Client: The target is Primosomal protein 1 from Salmonella enterica, possibly just one domain of it: IPCGKFAMYPAWQPDADFQRQAALWGVALREPVTAEELAAFIAYWQAEGKVFHHIQWQQKLARSVQISRSSNGGMPQRDINSVSEPDNHIPPGFRGHHHHHH
The starting binder is a nanobody: QVQLQESGGGLVQAGGSLRLSCATSTHLSSLKAVAWFRQAPGKEREFVAVLKIRKGKTDYANSVKNRFTISRDNAKNTVYLQMNSLKPEDTAVYYCAAMERSPDDDPESLKLNWGQGTQVTVSS

Where does it sit?

Consultant: It lies across two helical stretches of the target, around Glu36 to Glu48 and Lys60 to Ser71, and reaches loop residues Lys50 and Gln77. Its CDR1, CDR2, CDR3 and framework all make contact. Numbering is sequential along each chain, without an antibody scheme. Every structure and outcome here is a computed view of the interface, not a laboratory measurement.

Client: Each variant is compared with the best design so far, the parent sequence. What does the binder replacement p.Leu112Phe do?

Consultant: Leu112, in CDR3, rests against the target's Glu37 and Ala40, and its backbone hydrogen-bonds to Ser68. The replacement is a large predicted gain and is carried forward. The pose shifts, and Phe112 keeps that bond while contacting Ala40, Phe41, Ser64 and Ser68. The binder's Lys111 also gains a bond to the target's Ile67 backbone. The ring probably fills the space between the helices better.

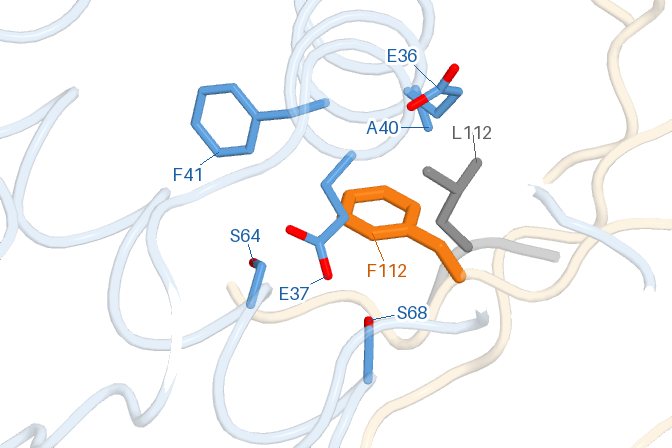
The p.Leu112Phe site, with the old side chain gray, the new one orange, and target residues including Ala40, Phe41 and Ser68 blue. These views use one predicted model apiece and draw its polar contacts as dashes; a bond that most other predictions lack is treated as absent in the text.

Client: What about p.Lys55Arg?

Consultant: Lys55, in CDR2, has no stable contact with the target. The change is predicted to be neutral, so the parent sequence stands. Arg55 forms a salt bridge with the target's Glu48, but that evidently adds little.

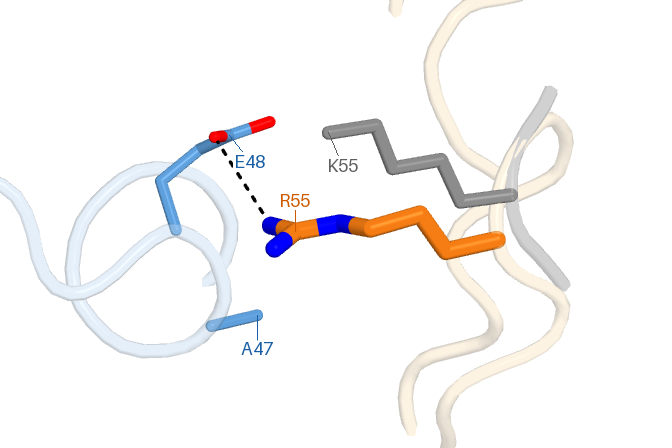
The replacement p.Lys55Arg beside target Ala47 and Glu48.

Client: And p.Lys52Glu with p.Asn113Ser?

Consultant: Lys52, in CDR2, lies against the target's Tyr44, Ala47 and Glu48, forming a salt bridge with the last. Asn113, in CDR3, only grazes Gln77. Computed binding goes down. Ser113 still grazes Gln77, while Glu52 puts negative charge near Glu48, and the binder's Lys111 loses its hydrogen bonds. Repulsion is a plausible cause, though the two replacements are not separated.

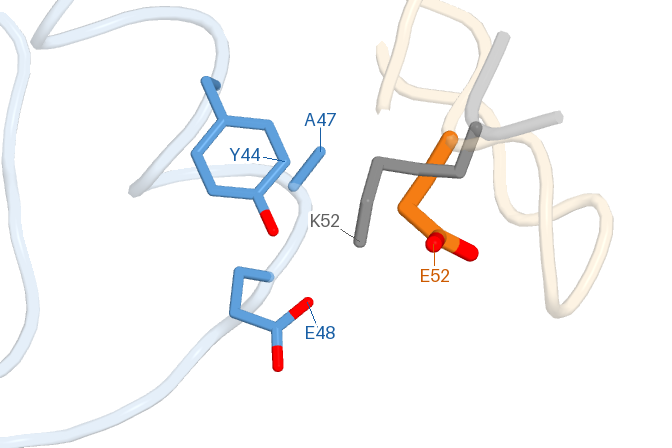
The replacement p.Lys52Glu with target Tyr44, Ala47 and Glu48.

Client: How does p.Ala33Leu fare?

Consultant: Ala33, in CDR1, sits against the target's Tyr44. The variant scores below the parent sequence. Leu33 still touches Tyr44, but the pose shifts, and the framework trades contacts with the target's Glu36, Ala43 and Ser71 for others. There may be room for only a small side chain here.

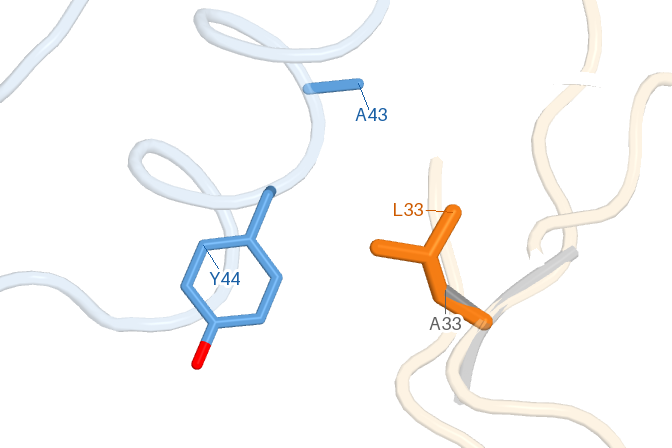
Superimposed designs showing p.Ala33Leu near target Ala43 and Tyr44.

Client: What happens with p.Ser102Gly plus p.Phe112Tyr?

Consultant: Ser102, in CDR3, just brushes the target's Ile67, and Phe112 sits among Ala40, Phe41, Ser64 and Ser68. The pair is a predicted loss. Gly102 remains marginal, and Tyr112 keeps most of the packing and adds a backbone bond to Gln77. However, the pose shifts and the binder's Lys111 loses its bond to Ile67. The hydroxyl may fit poorly, but neither replacement is isolated.

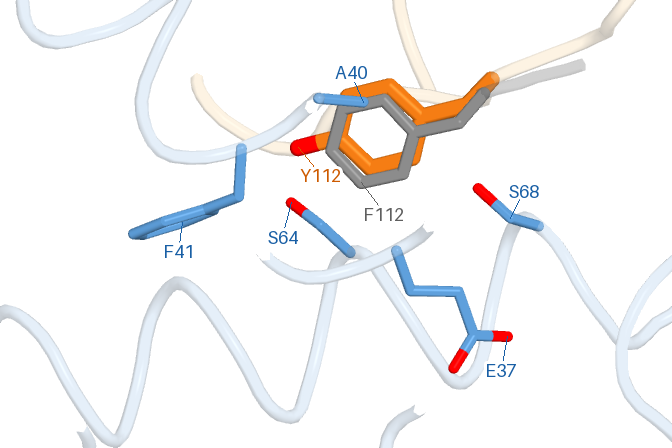
The replacement p.Phe112Tyr among target Ala40, Phe41, Ser64 and Ser68.

Client: And p.Phe112Arg on its own?

Consultant: This removes the ring lying against the target's Ala40 and Phe41. Computed binding goes down sharply. The nanobody adopts a different pose, with Arg112 only skimming Ile80. A flexible, charged side chain seems a poor substitute on this largely nonpolar patch.

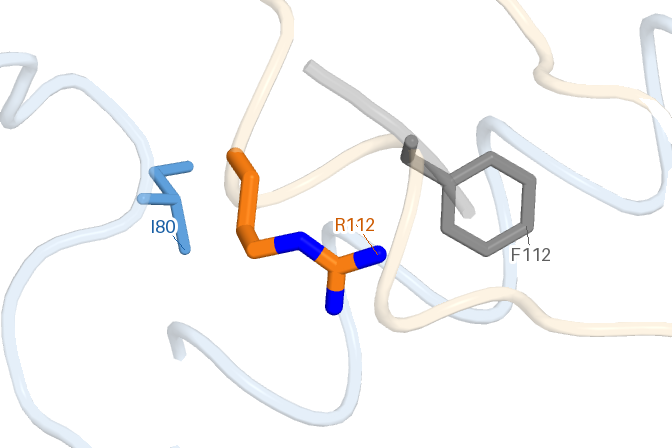
Superimposed designs showing p.Phe112Arg and target Ile80.

Client: What does p.Lys111Ile do?

Consultant: Lys111, in CDR3, lies along the target's Ile67 and hydrogen-bonds to its backbone and to Ser71. The variant is far inferior by the score. Ile111 keeps the Ile67 contact but makes neither bond, and the pose shifts. Nonpolar contact alone apparently cannot replace a long side chain with a polar tip.

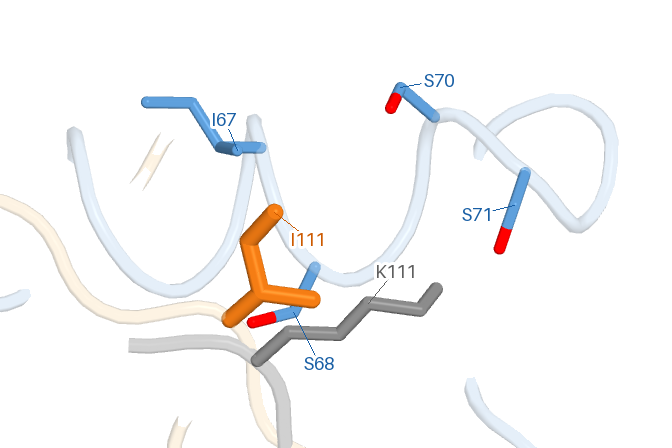
The replacement p.Lys111Ile near target Ile67, Ser68 and Ser71.

Client: How about p.Lys52Tyr?

Consultant: The binder gives up the lysine that contacts the target's Tyr44 and Ala47 and pairs with Glu48. This is predicted to be strongly deleterious. No reliable pose emerges, so the new contacts are unknown. The rigid ring may be too bulky.

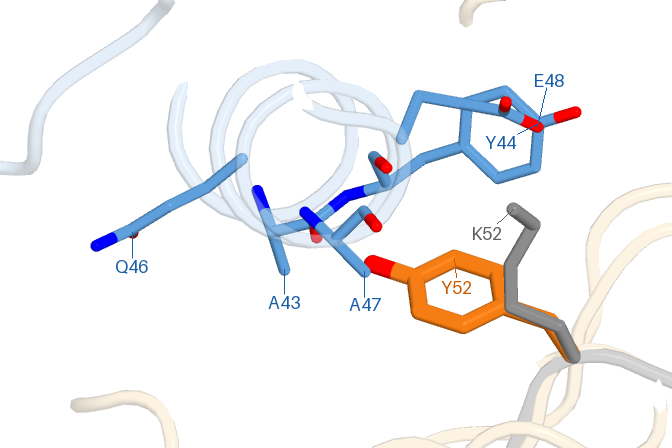
The p.Lys52Tyr variant laid onto the parent's pose, near target Tyr44, Ala47 and Glu48.

Client: And p.Asp59Glu with p.Met99Gln?

Consultant: Asp59, in CDR2, lightly touches the target's Gln46 and Ala47, while Met99, in CDR3, rests on Ala40 and Tyr44. The result is a large predicted loss, with no dependable placement of the binder. A polar amide might suit that surface less than methionine does, but Glu59 could also be responsible.

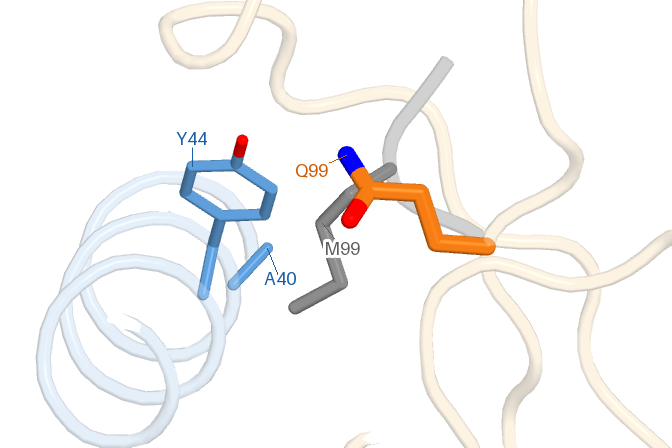
The replacement p.Met99Gln with target Ala40 and Tyr44.

Client: What if p.Asp59Glu accompanies p.Phe112Trp?

Consultant: Asp59 is at the fringe of the interface, whereas Phe112 reaches both target helices. This variant scores far below the parent sequence, and its pose is again uncertain. Tryptophan may overfill the space, yet both variants with Glu59 fare badly, so the cause stays open.

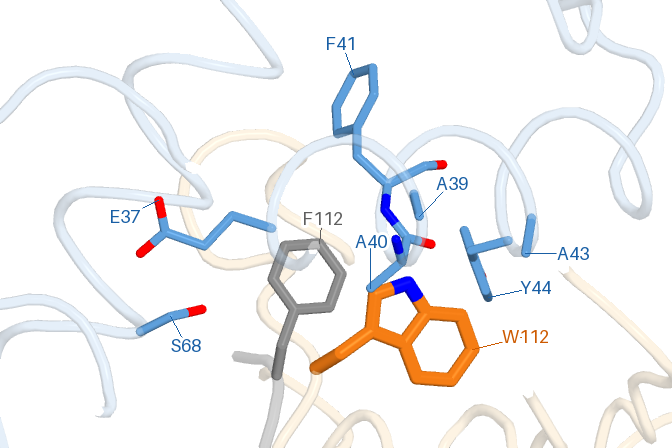
The p.Phe112Trp variant laid onto the parent's pose, near target Ala40, Phe41 and Ser68.

Client: What about p.Lys55Arg together with p.Ser102Gly?

Consultant: Lys55 has no lasting target contact, and Ser102 only brushes the target's Ile67. Computed binding goes up, and both replacements join the parent sequence. The contacts do not explain it: Arg55 has no steady partner here, Gly102 remains marginal, and the binder's Lys111 loses its bond to Ile67. Since Arg55 alone is neutral, glycine may help the loop settle, by itself or only in this combination.

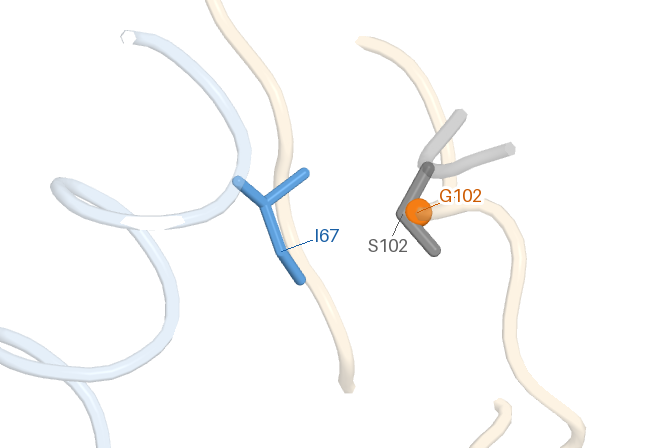
The replacement p.Ser102Gly beside target Ile67.

Client: How does p.Ala33Ile with p.Leu110Lys compare?

Consultant: Ala33 touches the target's Tyr44. Leu110, in CDR3, nestles against Phe41 and Tyr44, with a backbone bond to Ser64. The pair is predicted to be strongly deleterious. In a different pose, Ile33 meets Ala43 and Tyr44, while Lys110 meets Tyr44 and Trp45 and lacks the Ser64 bond. Extra bulk at 33 and charge among the aromatic rings could each contribute.

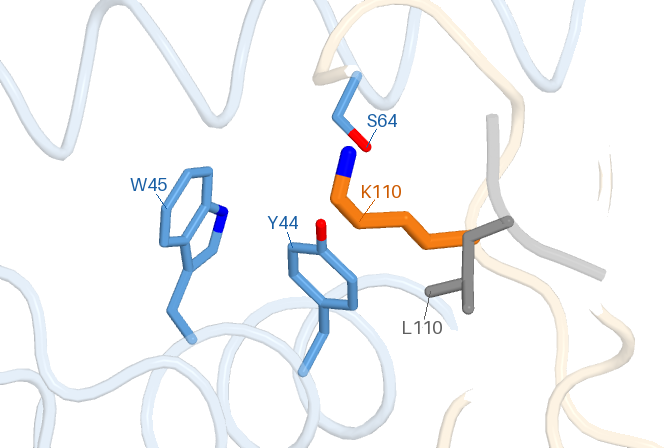
Superimposed designs showing p.Leu110Lys near target Tyr44, Trp45 and Ser64.

Client: And p.Lys111Asn?

Consultant: In this parent sequence, Lys111 contacts the target's Ile67 and Ser68 and hydrogen-bonds to Ser71. The variant is inferior by the score. Asn111 keeps only the Ile67 contact, although the binder's Phe112 gains a backbone bond to Gln77. Asparagine is polar but probably too short, which agrees with isoleucine in suggesting that reach to Ser71 matters.

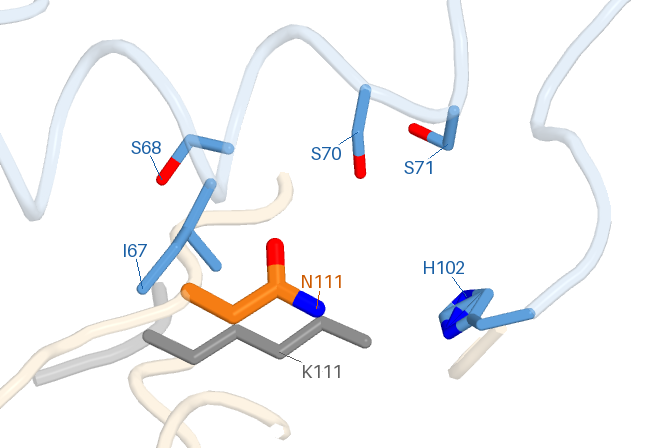
The replacement p.Lys111Asn near target Ile67, Ser68 and Ser71.

Client: What comes of p.Met99Ala plus p.Leu110Phe?

Consultant: Met99 covers the target's Ala40 and Tyr44, while Leu110 touches Phe41 and Tyr44 and bonds to Ser64. Computed binding goes down steeply. Ala99 scarcely reaches Tyr44. Phe110 contacts Phe41, Tyr44 and Trp45, but the Ser64 bond goes, and the binder's Phe112 loses touch with Phe41. A gap at 99, crowding at 110, or both may be responsible.

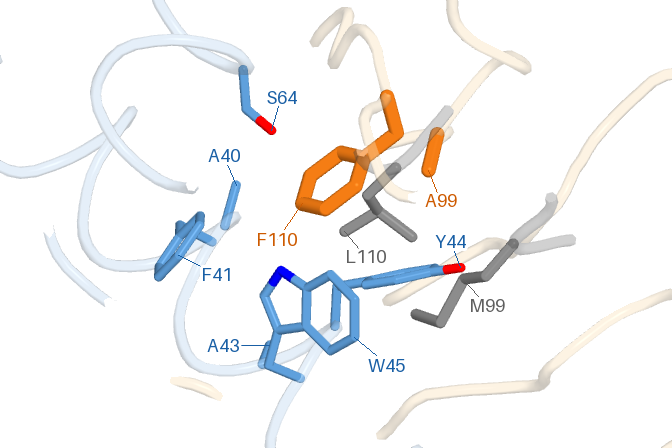
The replacements p.Met99Ala and p.Leu110Phe around target Ala40, Phe41, Tyr44 and Trp45.

Client: And p.Gly102Leu with p.Asp104Phe?

Consultant: Gly102 is barely in reach of the target's Ile67, and Asp104, also in CDR3, forms a salt bridge with Arg63. This scores below the parent sequence. Leu102 packs against Ile67, but the binder's Pro103 loses that contact, and Phe104 finds no steady partner. The lost charge pair or a less flexible loop could account for it.

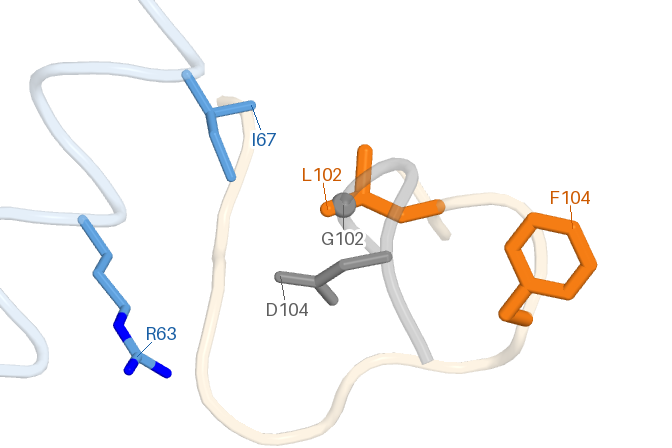
The replacements p.Gly102Leu and p.Asp104Phe near target Arg63 and Ile67.

Client: What does p.Lys52Leu do?

Consultant: Lys52 lies on the target's Tyr44 and Ala47 and pairs with Glu48. The variant is superior by the score and becomes the parent sequence. Leu52 gives up the salt bridge but packs against all three residues, and the binder's Arg55 gains a hydrogen bond to the Glu48 backbone. Set beside glutamate and tyrosine, this suggests that the position suits moderate nonpolar bulk and can do without positive charge when Arg55 is nearby.

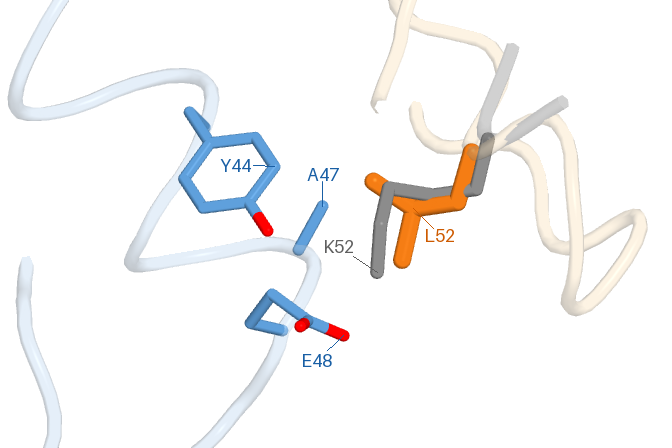
The replacement p.Lys52Leu against target Tyr44, Ala47 and Glu48.

Client: Which design is best overall?

Consultant: The one carrying p.Lys52Leu, p.Lys55Arg, p.Ser102Gly and p.Leu112Phe. It scores far above the starting nanobody and has a confidently predicted interface: QVQLQESGGGLVQAGGSLRLSCATSTHLSSLKAVAWFRQAPGKEREFVAVLLIRRGKTDYANSVKNRFTISRDNAKNTVYLQMNSLKPEDTAVYYCAAMERGPDDDPESLKFNWGQGTQVTVSS

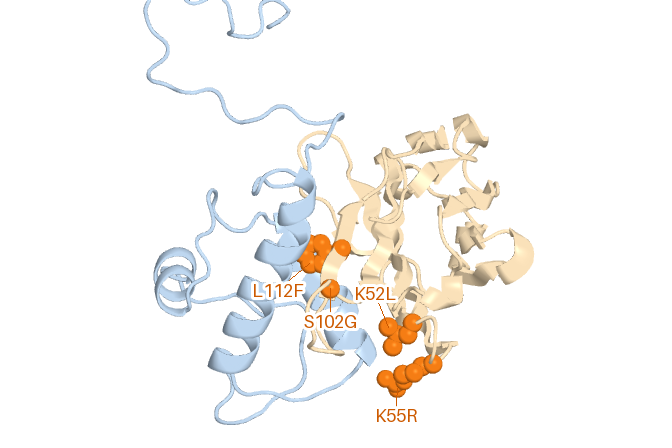
The whole final complex, with the target pale blue, the binder pale orange and the changed side chains as orange spheres.

Client: So what does this target want from a binder?

Consultant: The predictions favor well-fitted nonpolar side chains over the target's Ala40, Phe41, Tyr44 and Ala47. On the binder, that means phenylalanine at 112, leucine at 52 and a small alanine at 33. Met99 and Leu110 also look worth keeping, though they change only in paired variants.

Around that core, the predictions favor a long hydrogen-bond donor at binder position 111, as with lysine reaching the target's Ser71. The best model also has complementary charges: binder Arg55 with target Glu48, Asp104 with Arg63, and Glu108 with Lys50 and Lys60. The backbones of binder residues 110, 112 and 114 bond to the target's Ser64, Ser68 and Gln77. Glycine at 102 is favored in company with Arg55.

They disfavor arginine at binder position 112, tyrosine at 52, leucine at 33 and shorter side chains at 111. Paired variants also caution, less firmly, against negative charge near the target's Glu48, and against glutamate at binder position 59, rings larger than phenylalanine's at 112, and charge or extra bulk at 110.